Our starting design is a nanobody that sits against a helix, neighbouring strands and a tail loop of its target, Ribonuclease P protein component 2 from Aeropyrum.

Here is the target: MRLRRLAGRRPRRRYVAFEVLSLDGPPPGKGEFEEALRGVYLKAFGAESLALARPRIVYYEEESGRGVVAVVRDYRYHILAALGLVRMAGGRRVLVVPLRTSGTVKGALRAFRSPGAPGRGGV

And here is the nanobody: QVQLVESGGGLVQAGGSLRLSCAASGSTSNIMMRGWYRQAPGKQRELVAAIVGKDYLEYADSVKGRFTLSRDNAKNTVYLQMNSLKPEDTAVYYCNVLTRGDYWGQGTQVTVSS

Numbering runs sequentially along each chain, not by an antibody scheme. Nothing here is measured in a lab: every structure and outcome is a computed prediction.

The binder's Met32, Met33, Val52 and Leu98 cover a patch around target Tyr59, Val105, Leu109 and Phe112. In CDR2, Tyr56 and Glu58 reach target Arg13. CDR3 meets the helix's positive side chains and follows the tail loop.

We begin with threonine in place of Val52, phenylalanine in place of Tyr56 and glycine in place of Leu98. The valine touches target Tyr59 and Val105, the tyrosine Arg13, Arg56 and Val58, and the leucine Lys106, Leu109 and Arg113. In this mutant, the predicted hold is far weaker. No reliable pose emerges. Lost hydrophobic packing may be responsible, but we cannot separate the edits.

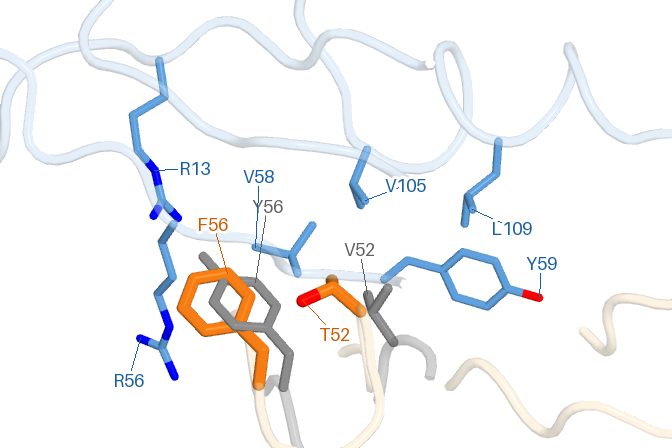
Threonine 52 and phenylalanine 56 are overlaid on the earlier pose near target Arg13, Tyr59 and Val105, with old side chains gray, new ones orange and target residues blue. Throughout, dashed lines are the polar contacts of just the one model drawn; the discussion ignores those that don't recur across predictions.

Next comes lysine in place of Arg100, a CDR3 residue that forms a salt bridge with target Glu61 and a backbone hydrogen bond with Ser114. The computed verdict is detrimental. The backbone bond survives, but the bridge goes, as does binder Tyr56's bond to target Arg13. Positive charge remains near target Arg66, perhaps now less well compensated.

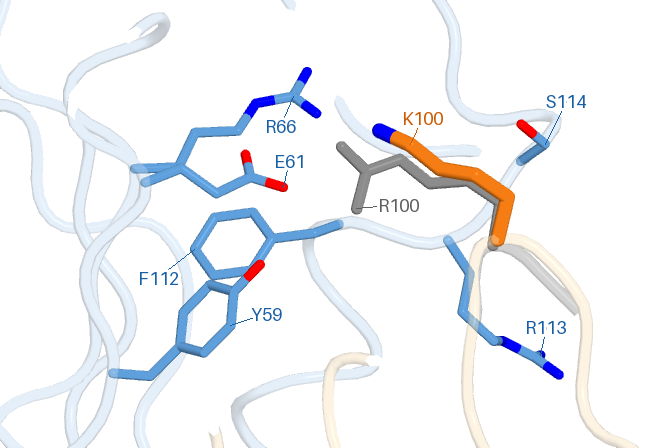
Lysine replaces Arg100 near target Glu61, Arg66 and Ser114.

Now take isoleucine in place of Val52, which rests on target Tyr59 and Val105. This has essentially no effect on predicted binding, so valine stays. Isoleucine touches the same residues, suggesting room for an extra carbon, although binder Tyr56 again loses its hydrogen bond.

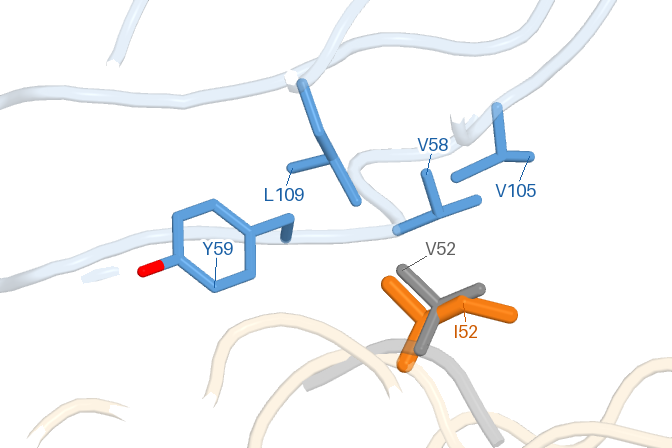
Isoleucine replaces Val52 beside target Tyr59 and Val105.

In CDR3, we have glutamine in place of Asp102, which forms salt bridges with target Lys106 and Arg110 and contacts Pro118 and Gly119. Against the current lead, predicted binding is greatly diminished. The binder cannot be placed with confidence, plausibly because a neutral amide cannot supply that charge pairing.

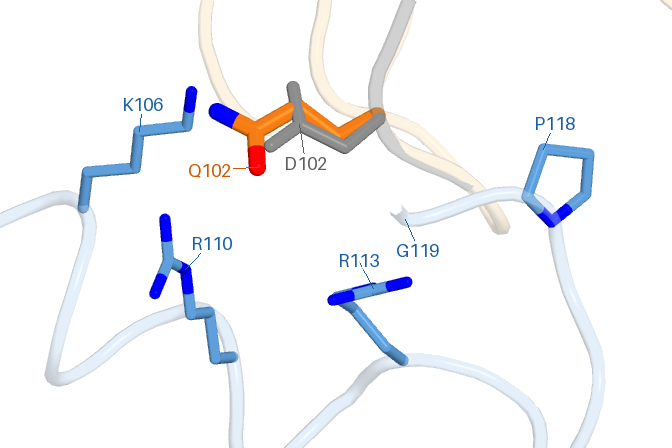
Glutamine 102 is overlaid on the earlier pose near target Lys106 and Arg110.

What about tyrosine in place of that same salt-bridging Asp102? The predicted hold is weaker. The binder adopts a different pose, with the tyrosine against target Leu80 and Pro98 and hydrogen bonded to the Leu80 backbone. Losing the charge probably loosens the original arrangement.

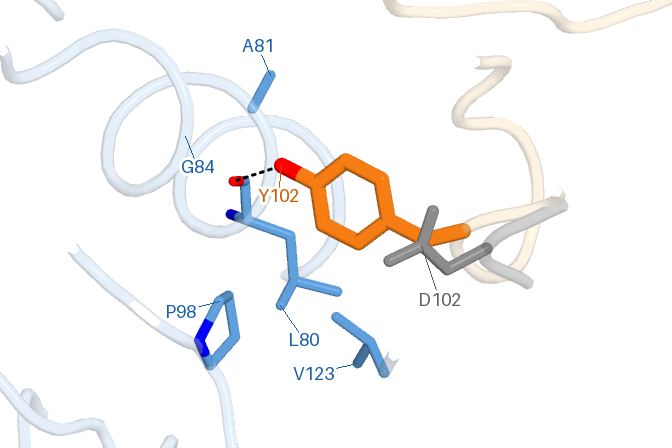
Tyrosine 102 appears near target Leu80 and Pro98, with the old binder overlaid on the new pose.

Back in CDR2, consider histidine in place of Tyr56, which hydrogen bonds to target Arg13 and lies against Arg56 and Val58. The computed verdict is beneficial, and this becomes the current lead. Histidine keeps only the Val58 contact. A smaller ring may fit more easily, but the contacts do not explain the gain.

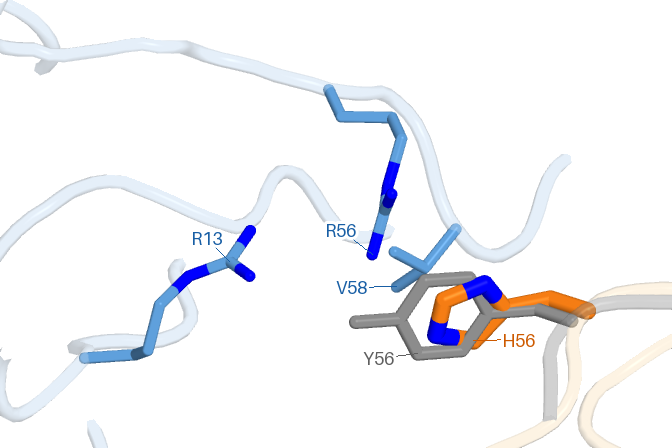
Histidine replaces Tyr56 near target Arg13, Arg56 and Val58.

The next mutant has lysine in place of Gly53, glutamine in place of Glu58 and phenylalanine in place of Leu98. The glycine grazes target Tyr59, the glutamate hydrogen bonds to Tyr15, and the leucine lies on the helix. Together, these edits severely impair predicted binding. The pose is different: glutamine bonds to the backbone of target Pro98, and phenylalanine meets Arg87 and Arg93 through Leu95. Added bulk may be incompatible with the original fit.

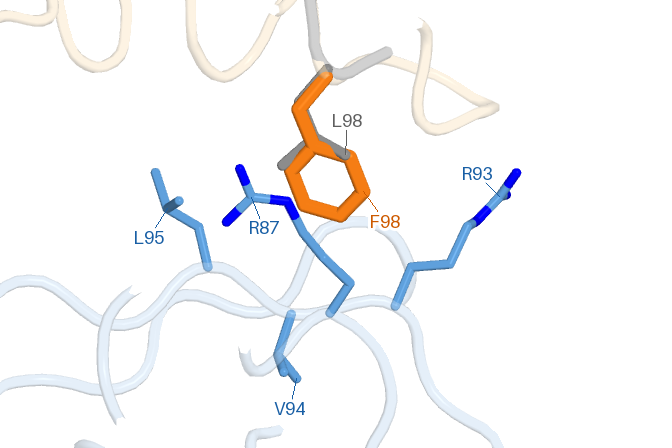
Phenylalanine 98 appears by target Arg87, Arg93, Val94 and Leu95, with the old binder overlaid on the new pose.

Now we put only arginine in place of Gly53, at the edge of target Tyr59. Compared with the current lead, predicted binding falls sharply. There is no dependable pose, and a long, charged side chain may simply lack room here.

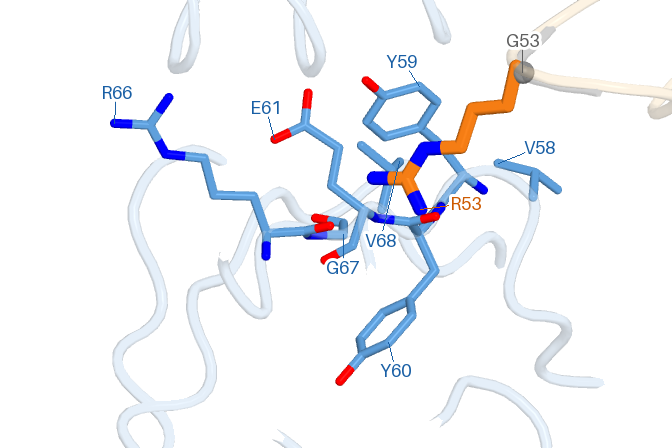
Arginine 53 is overlaid on the earlier pose near target Tyr59, Glu61 and Arg66.

Then comes leucine in place of the same lightly touching Gly53. The predicted hold is far weaker. Leucine reaches target Val58, Tyr59 and Val105, but the pose shifts. Despite new contacts elsewhere, binder Met33, Val52 and His56 lose packing on those very residues, so leucine seems to displace its neighbours.

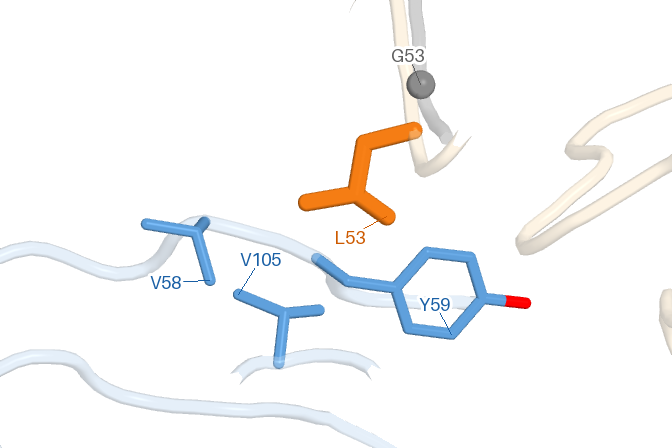
Leucine 53 appears by target Val58, Tyr59 and Val105, with the old binder overlaid on the new pose.

Next we combine aspartate in place of Glu58 with arginine in place of both the binder's Tyr59 and Asp102. The glutamate bonds to target Tyr15, the tyrosine has no consistent partner, and Asp102 pairs with target Lys106 and Arg110. The computed verdict is strongly detrimental, and the pose is uncertain. Charge reversal beside the positive helix is a likely contributor, though it is not isolated.

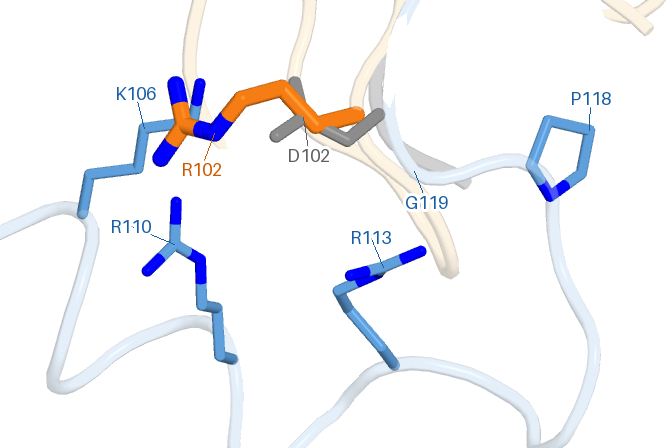
Arginine 102 is overlaid on the earlier pose near target Lys106, Arg110 and Arg113.

Consider tyrosine in place of Gly53, which just brushes the ring of target Tyr59. This greatly impairs predicted binding and leaves no trustworthy pose. Charged, aliphatic and aromatic replacements all fare poorly, suggesting a need for glycine's size or backbone freedom.

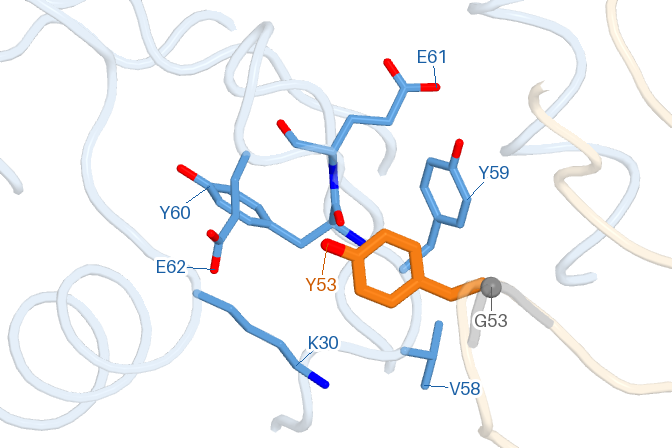
Tyrosine 53 is overlaid on the earlier pose near target Val58 through Glu62.

In CDR3, we put tyrosine in place of Gly101, which skims target Arg113, Ala117 and Pro118. Against the current lead, predicted binding improves, and we carry the edit forward. The ring lies against target Ser114, Ala117 and Pro118. That packing apparently outweighs losing binder Asp61's salt bridge to target Arg10 and binder Asp102's contacts with target Pro118 and Gly119.

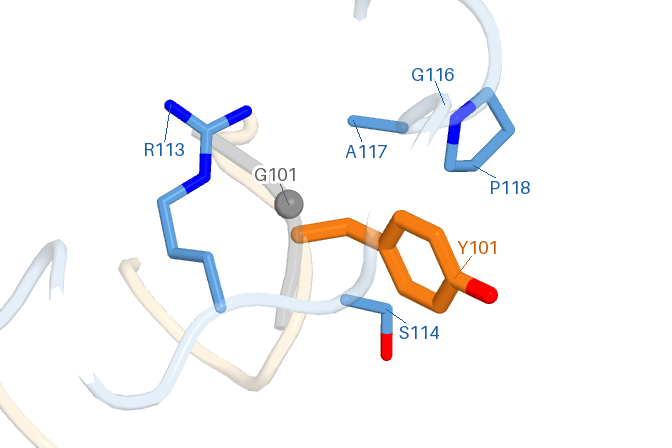
Tyrosine replaces Gly101 beside target Ser114, Ala117 and Pro118.

Now take serine in place of Asn96, valine in place of Leu98 and phenylalanine in place of Tyr101. The old residues respectively hydrogen bond to target Lys106, cover the helix and rest on the tail loop. The predicted hold is far weaker. Serine scarcely reaches Lys106, valine touches Lys106 but no longer Leu109 or Arg113, and phenylalanine preserves the loop packing. Among other rearrangements, binder Arg100 loses target Glu61. A looser grip on the helix may matter, but no single edit can be blamed.

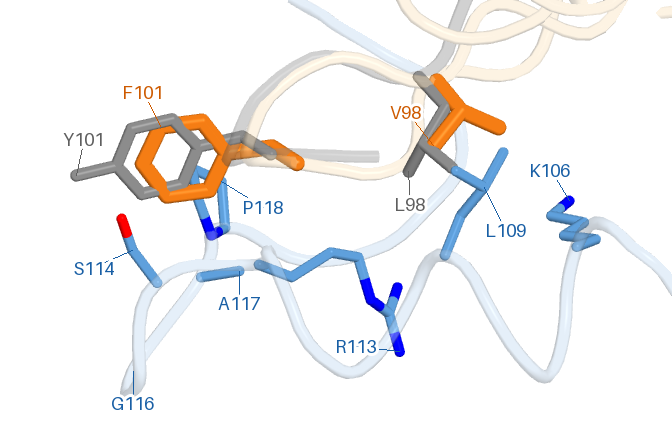
Phenylalanine 101 and valine 98 appear with target Lys106, Leu109, Ala117 and Pro118.

Another mutant has aspartate in place of Asn96, valine in place of Leu98 and lysine in place of Arg100. Beforehand, the asparagine bonds to target Lys106, the leucine covers the helix, and the arginine engages target Glu61, Phe112 and Ser114. The computed verdict is beneficial, and all three edits enter the current lead. Aspartate forms a salt bridge with Lys106, valine rests against that same residue, and lysine keeps the Ser114 backbone bond. Binder Trp104 also gains packing on target Arg120. The new bridge is an attractive explanation, since the other edits appear in poorer mutants, but aspartate is never tested alone.

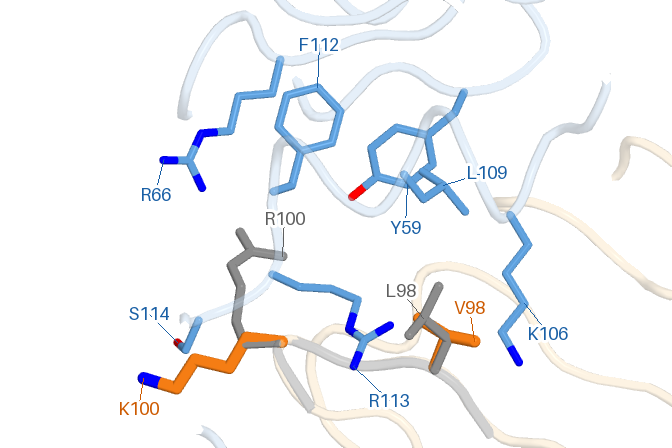
Lysine 100 and valine 98 appear with target Lys106, Leu109 and Ser114.

We turn to glycine in place of Asp102, which now pairs with target Lys106 and Arg113. This severely impairs predicted binding. The pose shifts, glycine only grazes the tail loop, and binder Trp104 loses target Arg120. Again, the carboxylate looks like an anchor.

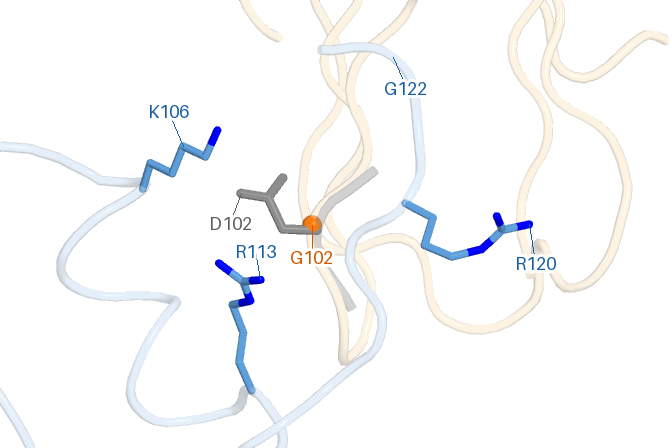
Glycine replaces Asp102 near target Lys106, Arg113 and Arg120.

Next we put asparagine in place of both Asp96 and Asp102, and glycine in place of Tyr101. The aspartates share target Lys106, while the tyrosine covers the tail loop. Against the current lead, predicted binding is greatly diminished, with no reliable pose. Removing charge pairing and ring packing together probably leaves CDR3 little to hold with.

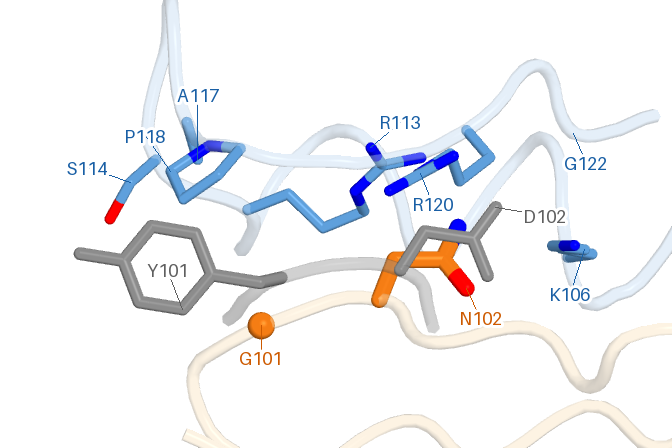
Asparagine 102 and glycine 101 are overlaid on the earlier pose near target Lys106, Arg113 and Pro118.

Now consider glutamate in place of both Asn30 and Met32 in CDR1, with serine in place of Asp102. The asparagine brushes target Glu61, the methionine nestles against Tyr59, Leu109 and Phe112, and the aspartate bridges Lys106 and Arg113. The predicted hold is far weaker, and the pose is unresolved. Repulsion between acids, charge in a hydrophobic patch and lost salt bridges could each contribute.

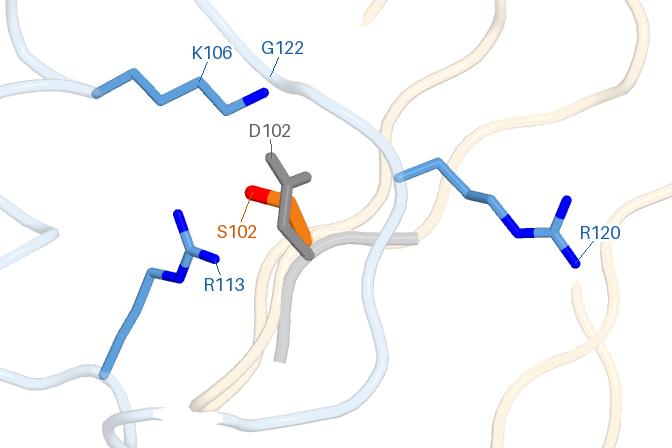
Serine 102 is overlaid on the earlier pose near target Lys106 and Arg113.

Our best design therefore carries His56, Asp96, Val98, Lys100 and Tyr101. It is predicted to bind far better than the start, with a confidently modelled interface.

Here is its sequence: QVQLVESGGGLVQAGGSLRLSCAASGSTSNIMMRGWYRQAPGKQRELVAAIVGKDHLEYADSVKGRFTLSRDNAKNTVYLQMNSLKPEDTAVYYCDVVTKYDYWGQGTQVTVSS

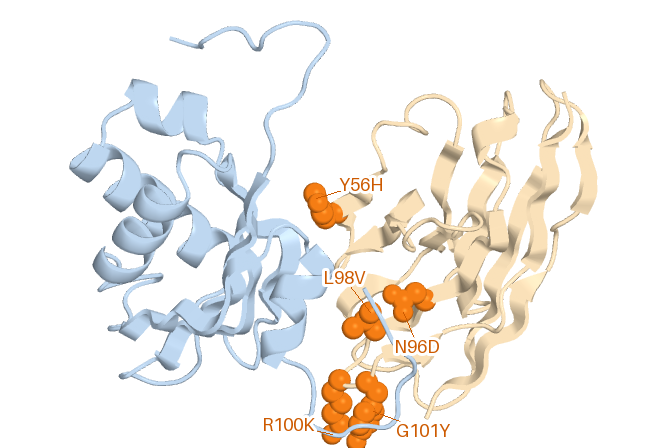
The final complex shows the target in pale blue and the binder in pale orange, with side chains changed from the start as orange spheres.

So what does this target want? The predictions favor acidic side chains at binder positions 96 and 102, facing target Lys106 and, for 102, Arg113. The evidence is firmest for Asp102, where every replacement tried does worse. They also favor tyrosine at 101 against the tail loop, histidine over tyrosine at 56, and glycine at 53.

Around these, the favored binder keeps hydrophobic Met32, Met33 and Val52 on the patch around target Tyr59 and Leu109, with isoleucine tolerated at 52, and keeps Glu58 bonded to target Tyr15. Binder Val98 and Lys100 are supported only together with Asp96. The predictions warn against bulk at 53, against neutralizing or reversing the charge at 102 and, more tentatively, against making the hydrophobic contacts polar.